User: The target is a PadR family transcriptional regulator from Ruminococcus, and the binder is a 93-residue minibinder.
Target sequence: MTTTCSCTGKNMDRLLQPAILMILCDHDMHGFLLLQHLSESPMFTGTYPDPTGLYRYLKKMEQNGLLTSRKQEQEGAPSKTVYHITEEGRHCLKQWEETLADYEQRLHDFLECIREKL
Starting binder sequence: SAERRFERLIEQLIEAARRKDHKRAKRLIEELKREISESGLDSRYIIQLVEFMYQLAIEAEDDDDDDDDEVYFFLYNFAQQAREELRAFYRRQ

This is the structural model for those sequences.
Amino acid sequence: MTTTCSCTGKNMDRLLQPAILMILCDHDMHGFLLLQHLSESPMFTGTYPDPTGLYRYLKKMEQNGLLTSRKQEQEGAPSKTVYHITEEGRHCLKQWEETLADYEQRLHDFLECIREKL
Amino acid sequence: SAERRFERLIEQLIEAARRKDHKRAKRLIEELKREISESGLDSRYIIQLVEFMYQLAIEAEDDDDDDDDEVYFFLYNFAQQAREELRAFYRRQ
């Protein structure tokens, strides 16, 4: 029985929020189109994001003021929800850029330490 | 045939999603899962689509009515994708 190891990078779902914000910077989108764009993102290559997780994150982001949404009725299909990034959402994405840039530098330094032991 | 049973179930699921009929949608997804197991269908993509639909149906059951439309929109789209993939799968037989 293999012991669970984090070395495969299983915690990439923490980047779902900034990924959603980044995609919505260009165009308003409904949730299923967002899911498709996320599946094509470098962070999710070869995997589909969990649709239940995406659904729940979108609701939470809207409740926190990072997105707004409106319901769009459709003939012969269920209504879709179209999401729009807010100014608060754009500010949040800027903070994510700063956080990720710092983490990138710390990862670089840590990787050099590991290489010195190999 | 297994193909005709799958086609009927998926068409009924698309209609259940269109009508936002939760009980029927969940029942149909459960039947799809059983049919996959019994028929030995080995398409990873179809199995994944059915599992996504199942998880969405469970989520809608536990959540209130905040996002009923969005759940059914996802179910509708996944069911249509499953129909297309199923048709392609059996064409290769």
């Amino acid at each position: 029985m293999t012991t669970t190891c984090s070395c495969t990078g299983k915690n990439m779902d923490r980047l779902l929020q900034p990924a959603i914000l980044m995609i919505l910077c260009d165009h308003d989108m409904h949730g299923f189109l967002l899911l498709q764009h996320l599946s094509e993102s470098p962070m999710f290559t070869g995997t589909y994001p969990d649709p239940t997780g995406l659904y729940r994150y979108l609701k939470k982001m809207e409740q926190n003021g990072l997105l707004t949404s409106r319901k769009q009725e459709q003939e012969g299909a269920p209504s879709k929800t179209v999401y729009h990034i807010t100014e608060e959402g754009r500010h949040c994405l800027k903070q994510w850029e700063e956080t990720l840039a710092d983490y990138e530098q710390r990862l670089h330094d840590f990787l050099e330490c590991i290489r010195e032991k190999l | 045939s297994a193909e005709r049973r799958f086609e009927r179930l998926i068409e009924q699921l698309i209609e259940a999603a269109r009508r936002k009929d939760h009980k029927r949608a969940k029942r149909l997804i459960e039947e799809l899962k059983r049919e996959i197991s019994e028929s030995g269908l080995d398409s990873r993509y179809i199995i994944q689509l059915v599992e996504f639909m199942y998880q969405l149906a469970i989520e809608a059951e536990d959540d209130d009515d905040d996002d009923d439309d969005e759940v059914y929109f996802f179910l509708y789209n996944f069911a249509q994708q499953a129909r297309e993939e199923l048709r392609a799968f059996y064409r290769r037989q």
Every structure and every binding effect discussed here is computed, not measured, and may be mistaken. The starting design is the first parent. Step 1 makes the mutation A17L, in the binder's first helix. What does it do?

Advisor: A17L brings a predicted loss, so the starting design remains the parent. The binder's Ala17 sits at the edge of the contact area, just grazing the target's Pro78. The model doesn't settle on a position for Leu17, so its new contacts can't be described. One possible reason is size: leucine is bulkier than alanine, and there may be little room for it here.

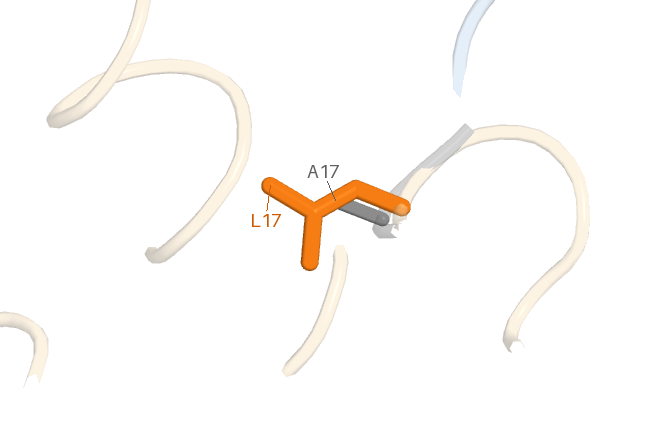
Close-up of A17L, with the old side chain in gray and the new one in orange; no target residue (these would be blue) is close enough to be drawn. Here and below, any dashes link polar atoms that lie close in one sampled model; a bond that most other predictions lack is treated as absent in the text.

User: Step 2 is E70N, in the binder's fourth helix. Does asparagine do as well there as glutamate?

Advisor: No, E70N is a predicted loss, and the parent is unchanged. In the parent, the binder's Glu70 lies against the target's Tyr55 and hydrogen-bonds to Thr81, both to its side chain and to its backbone. Where Asn70 ends up is uncertain. Asparagine is shorter and carries no charge, so it may not replace what glutamate offers in this polar spot.

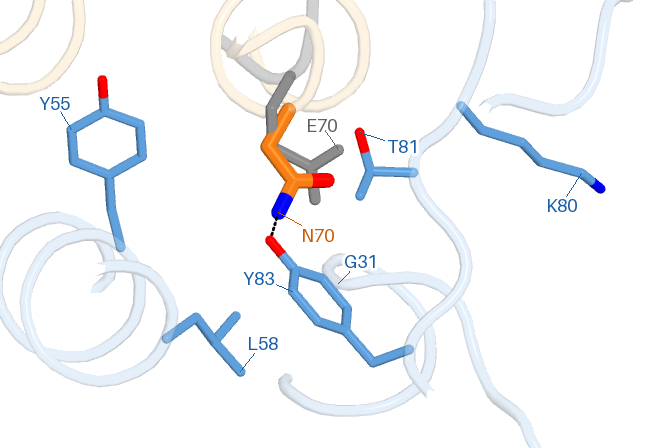
Close-up of E70N, with the target's Gly31, Tyr55, Leu58, Lys80, Thr81 and Tyr83.

User: Step 3 is I36V, in the second helix. Does trimming that side chain matter?

Advisor: Hardly: I36V is predicted to leave binding about the same, and it is not carried forward. Neither Ile36 nor Val36 has a steady contact with the target, and the two side chains are alike in character, which fits the flat result. The model does lose the contact and salt bridge between the binder's Asp67 and the target's Lys59, yet the prediction doesn't suffer for it.

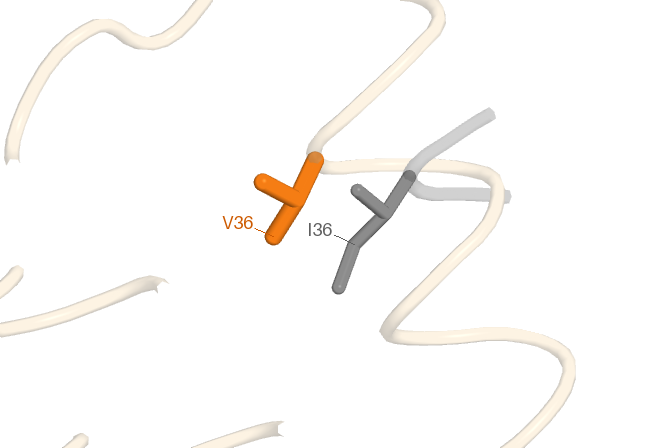
Close-up of I36V; no target residue is close enough to be drawn.

User: Step 4 changes two phenylalanines in helix 4 together, F73N and F78L. How does the pair fare?

Advisor: The pair gives a large predicted loss, so the parent stays. Both residues belong to the greasy part of the binder's surface. Phe73 rests on the target's His30, Phe32 and Lys80, while Phe78 rests on Phe32, Leu35 and Pro51. Neither replacement is placed with confidence. Putting polar asparagine among these contacts is a plausible cause, but the two mutations came together, so their shares can't be separated.

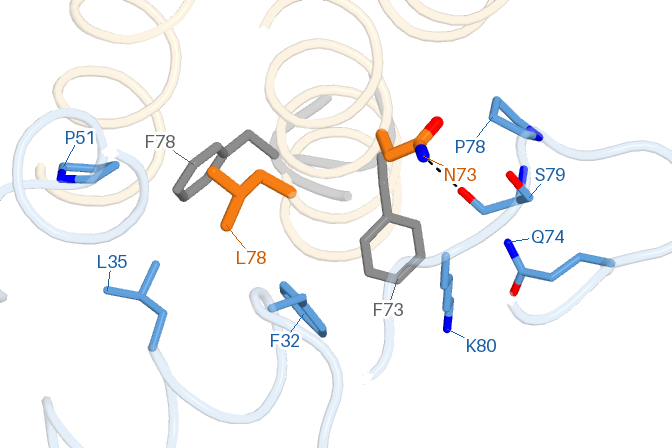
Close-up of F73N and F78L, with the target's Phe32, Leu35, Pro51, Gln74, Pro78, Ser79 and Lys80.

User: Step 5 revisits the same two positions with F73L and F78Y. Are these gentler replacements tolerated?

Advisor: Not according to the prediction, which is again a loss, though a smaller one than for the previous pair. The parent is kept. Leu73 is greasy but has no aromatic ring; Tyr78 keeps the ring but adds a polar hydroxyl. Either change could weaken the contacts with Phe32 and its neighbors on the target. The new side chains have no dependable placement, and the pair doesn't show which one is responsible.

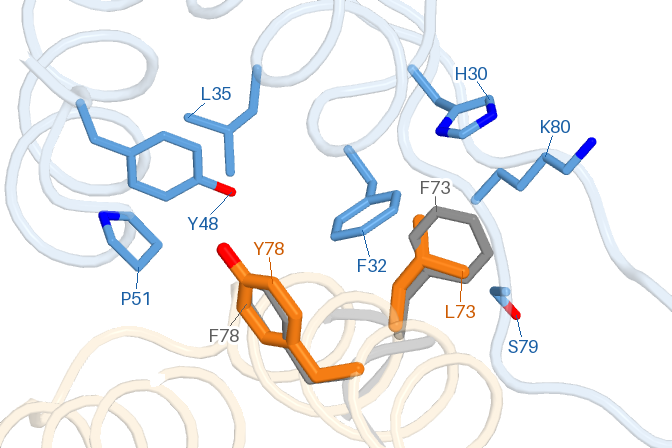
Close-up of F73L and F78Y, with the target's His30, Phe32, Leu35, Tyr48, Pro51, Ser79 and Lys80.

User: Step 6 pairs Q55Y, in helix 3, with F73V. What is the outcome?

Advisor: A predicted loss, with nothing carried forward. The binder's Gln55 only skims the target's Thr52, so there is little to lose there. Phe73 has more at stake, with its contacts to His30, Phe32 and Lys80. Valine is much smaller than phenylalanine and may cover less of that surface. Still, neither new residue is confidently placed, and Tyr55 on the binder could also contribute to the loss.

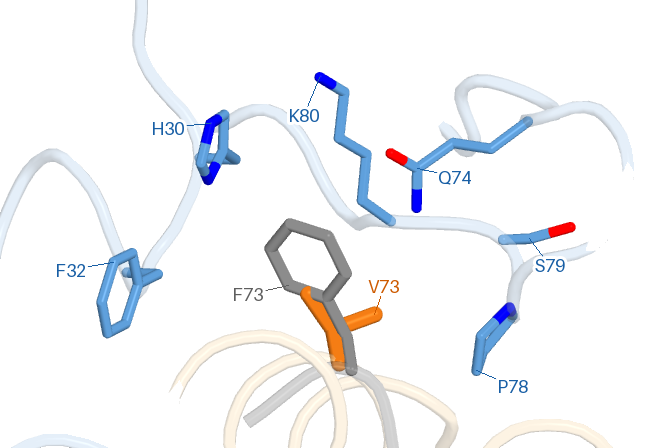
Close-up of F73V, with the target's His30, Phe32, Gln74, Pro78, Ser79 and Lys80.

User: Step 7 goes larger instead, with F73W and N77F, both in helix 4. Does extra aromatic surface help?

Advisor: It doesn't; this is a large predicted loss, and the parent stands. Phe73 and Asn77 both touch the target's Phe32, so the step adds bulk at two places that meet the same residue. Crowding is a reasonable guess, but the model gives no reliable position for Trp73 or Phe77, and the step can't say which of them does the harm.

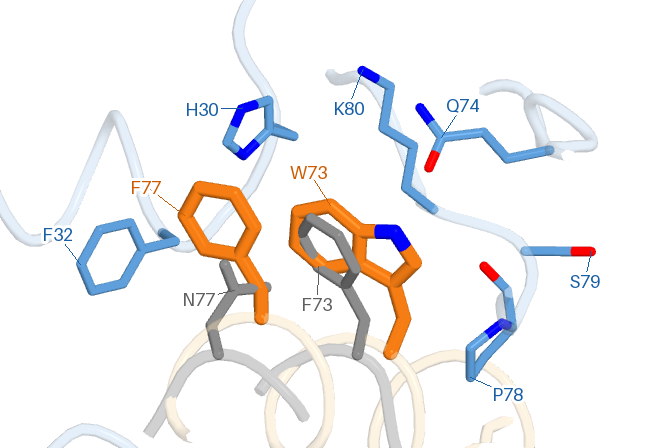
Close-up of F73W and N77F, with the target's His30, Phe32, Gln74, Pro78, Ser79 and Lys80.

User: Step 8 combines E59D, near the end of helix 3, with D63P in the loop that follows. What happens?

Advisor: The prediction barely moves, and the parent is retained. The binder's Glu59 touches the target's Thr52 and forms a salt bridge with Arg56. Asp59 gives up that salt bridge but hydrogen-bonds to Thr52, which may balance the account. Asp63 merely grazes Tyr55, and Pro63 has no steady contact. A hydrogen bond from the backbone of the binder's Asp67 to Tyr55 also disappears, without a visible penalty in the prediction.

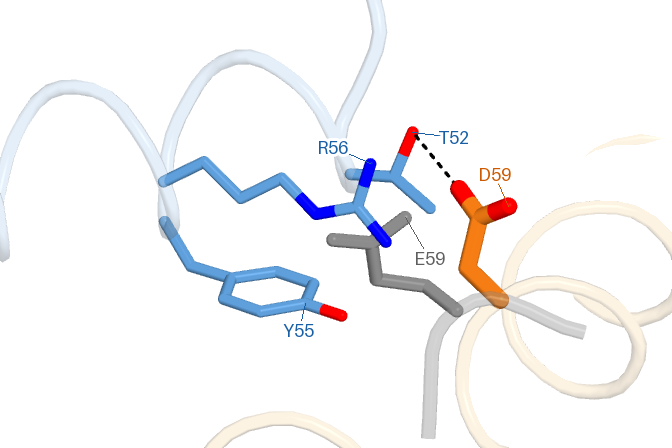
Close-up of E59D, with the target's Thr52, Tyr55 and Arg56.

User: Step 9 is Q81I, toward the end of helix 4. Does a greasy residue suit that position?

Advisor: Yes, Q81I is a predicted gain, and the design carrying it becomes the new parent. Gln81 only brushed the target's Phe32 and Tyr48, whereas Ile81 sits firmly against Phe32. The likely reason is that a nonpolar side chain is a better partner for phenylalanine than a polar one. Elsewhere, the binder's Tyr45 now meets Tyr48, Leu56 meets Pro51, and Glu70 hydrogen-bonds to the backbone of Gly31. The binder's Asp67 loses its contacts with Tyr55 and Lys59, including the salt bridge to Lys59.

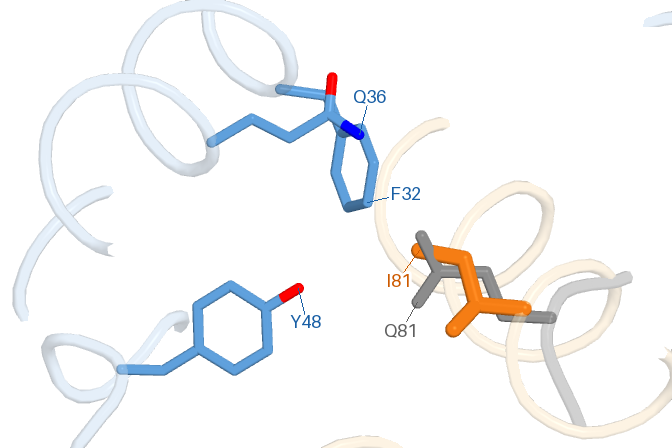
Close-up of Q81I, with the target's Phe32, Gln36 and Tyr48.

User: Step 10 returns to that position with I81E. What does a charge do there?

Advisor: It produces a large predicted loss, so the parent keeps Ile81. Glu81 falls back to skimming Phe32 and Tyr48, much as the original glutamine did. A charged side chain gains little from a greasy neighbor, which probably explains much of the drop. Some contacts farther along the helix go too: the binder's Asp69 no longer touches Ser79, and Glu70 loses its contact with Thr81 and its hydrogen bond to Tyr83.

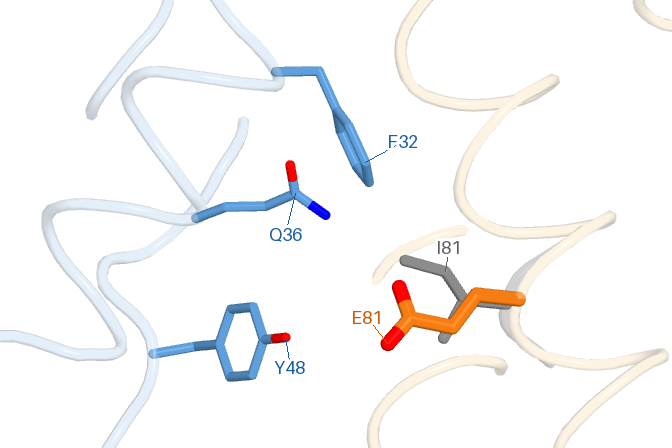
Close-up of I81E, with the target's Phe32, Gln36 and Tyr48.

User: Step 11 is E70D, which keeps the charge but shortens the side chain. Is the charge enough?

Advisor: Apparently not, as E70D is a predicted loss and the parent holds. In this parent, Glu70 hydrogen-bonds to the backbone of Gly31 and to Tyr83, and also touches Tyr55 and Thr81. Asp70 finds plenty to do: a salt bridge with Lys59 and hydrogen bonds to Thr81 and Tyr83. What it lacks is the bond to Gly31, perhaps because it is shorter. That is a tentative explanation, since a simple tally of contacts wouldn't foretell a loss.

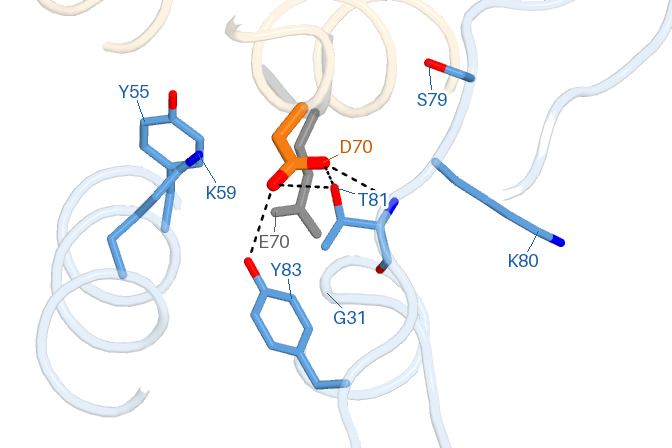
Close-up of E70D, with the target's Gly31, Tyr55, Lys59, Ser79, Lys80, Thr81 and Tyr83.

User: Step 12 makes two mutations in helix 4, Y76W and I81T. How do they do?

Advisor: Together they give a predicted loss, and neither is kept. Trp76 touches the target's Ala77 and Pro78, just as Tyr76 did, so its listed contacts reveal no problem. Thr81, smaller and more polar than isoleucine, only grazes Phe32. That makes position 81 the likelier weak point, though the pairing leaves this unproven. The binder's Asp67 regains its salt bridge with Lys59, but the overall prediction still falls.

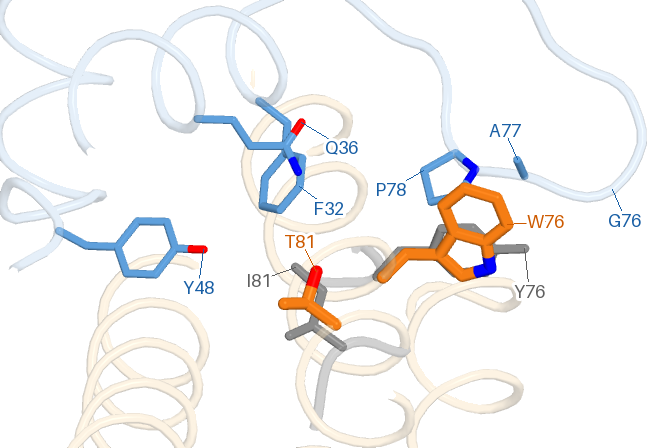
Close-up of Y76W and I81T, with the target's Phe32, Gln36, Tyr48, Gly76, Ala77 and Pro78.

User: Step 13 is E70R, reversing the charge at position 70. Can arginine take over?

Advisor: Arginine is a predicted loss as well, and the parent keeps Glu70. Arg70 holds on to Tyr55, Thr81 and a hydrogen bond to Tyr83, and it forms a salt bridge with the target's Glu62. Like Asp70, however, it loses the hydrogen bond to the backbone of Gly31. It also brings positive charge to a neighborhood that includes the target's Lys59, which may count against it.

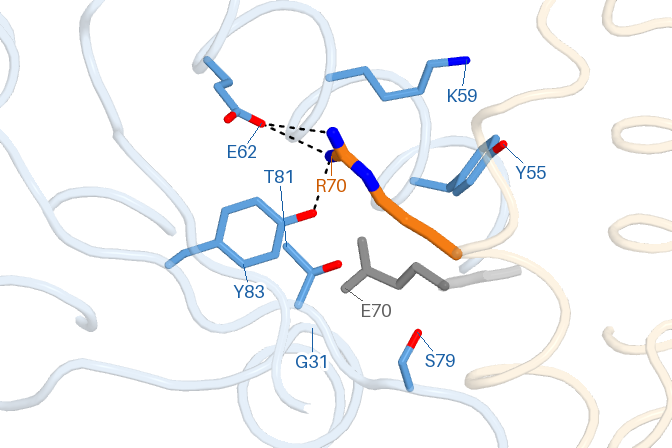
Close-up of E70R, with the target's Gly31, Tyr55, Lys59, Glu62, Ser79, Thr81 and Tyr83.

User: Step 14 pairs R44P with L49F, both in helix 3. Does either find a use?

Advisor: Phe49 finds a new contact, but the pair is predicted to bind about as well as the parent, which therefore stays. Neither Arg44 nor Pro44 steadily touches the target. Leu49 didn't either, while Phe49 reaches Tyr48. Against that, the binder's Tyr45 and Phe52 both let go of Tyr48, with Phe52 touching Asp50 instead. The new contact may simply replace old ones.

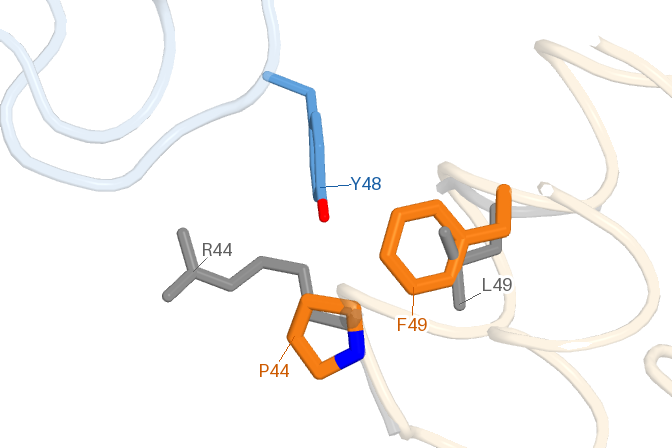
Close-up of L49F and R44P, with the target's Tyr48.

User: Step 15 is F73M, this time with no second mutation. Can a flexible greasy residue stand in for phenylalanine?

Advisor: Not well: F73M alone is a predicted loss, and Phe73 stays in the parent. Phe73 here covers His30, Phe32, Pro78 and Lys80. Met73 keeps Pro78 and Lys80 but drops His30 and Phe32, both aromatic residues. The loss of aromatic character is a sensible explanation. New hydrogen bonds from the binder's Glu70 to Thr81 and from Tyr76 to the backbone of Gly76 don't rescue the prediction.

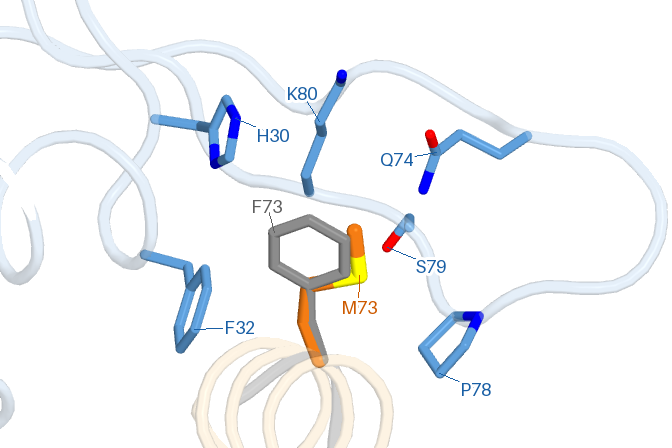
Close-up of F73M, with the target's His30, Phe32, Gln74, Pro78, Ser79 and Lys80.

User: Step 16 combines R44P with V71I, at the start of helix 4. What is the result?

Advisor: A large predicted gain, and both mutations are carried into the new parent. Val71 and Ile71 both rest on the target's Tyr55; isoleucine is slightly larger and may offer it more greasy surface. Position 44 still has no steady contact with the target. Phe73 adds a contact with Gln74, while Tyr45 loses Tyr48 and Glu70 loses Tyr55. Asp69 also comes near Glu73, a pairing of like charges that shouldn't help. These contacts don't fully account for so large a gain, and the step can't divide the credit between R44P and V71I.

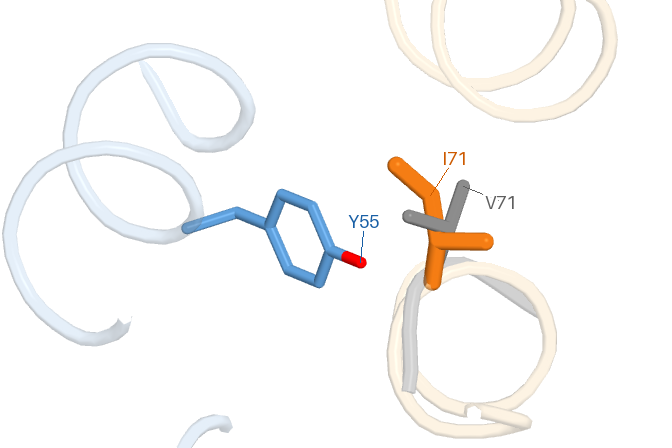
Close-up of V71I, with the target's Tyr55.

User: Which design is the best overall, and how does it differ from the start?

Advisor: The best is the parent that comes out of step 16. It differs from the starting design by R44P, V71I and Q81I, and is predicted to bind far better.
Final binder sequence: SAERRFERLIEQLIEAARRKDHKRAKRLIEELKREISESGLDSPYIIQLVEFMYQLAIEAEDDDDDDDDEIYFFLYNFAQIAREELRAFYRRQ

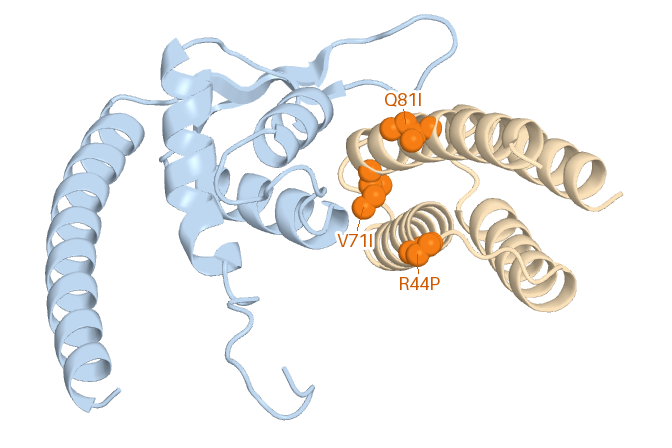
The whole final complex, with the target in pale blue, the binder in pale orange, and the side chains that differ from the start as orange spheres.

User: What does this target want from a binder?

Advisor: The predictions favor a greasy, partly aromatic helix face with well-placed acids beside it. On the binder, Phe73, Phe74, Phe78 and Ile81 gather around the target's Phe32, with Phe74 and Phe78 also reaching Pro51.

Position 73 favors phenylalanine. Methionine loses on its own, and asparagine, leucine, valine and tryptophan all lose in pairs, so those four verdicts are less certain. Position 78 seems to favor phenylalanine too, but leucine and tyrosine were only tried alongside changes at 73.

Position 81 wants a nonpolar side chain against Phe32. Isoleucine improves on glutamine, glutamate is strongly disfavored, and threonine does poorly in a pair. Position 71 suits a greasy residue facing Tyr55, with isoleucine looking better than valine, though R44P shares that credit.

Position 70 favors glutamate, close to Gly31, Lys59 and Tyr83. Asparagine, aspartate and arginine each lose alone, so neither negative charge nor hydrogen bonding is sufficient by itself. Acids at 59, 68 and 69 pair with the target's Arg56, Lys59 and Lys71 in the final model, but position 59 appears forgiving: aspartate there, together with D63P, changes little.

The things to avoid are polar or charged residues facing Phe32, extra bulk at position 17, and judging a mutation by its number of contacts alone, since E70D and L49F both add contacts without a predicted gain.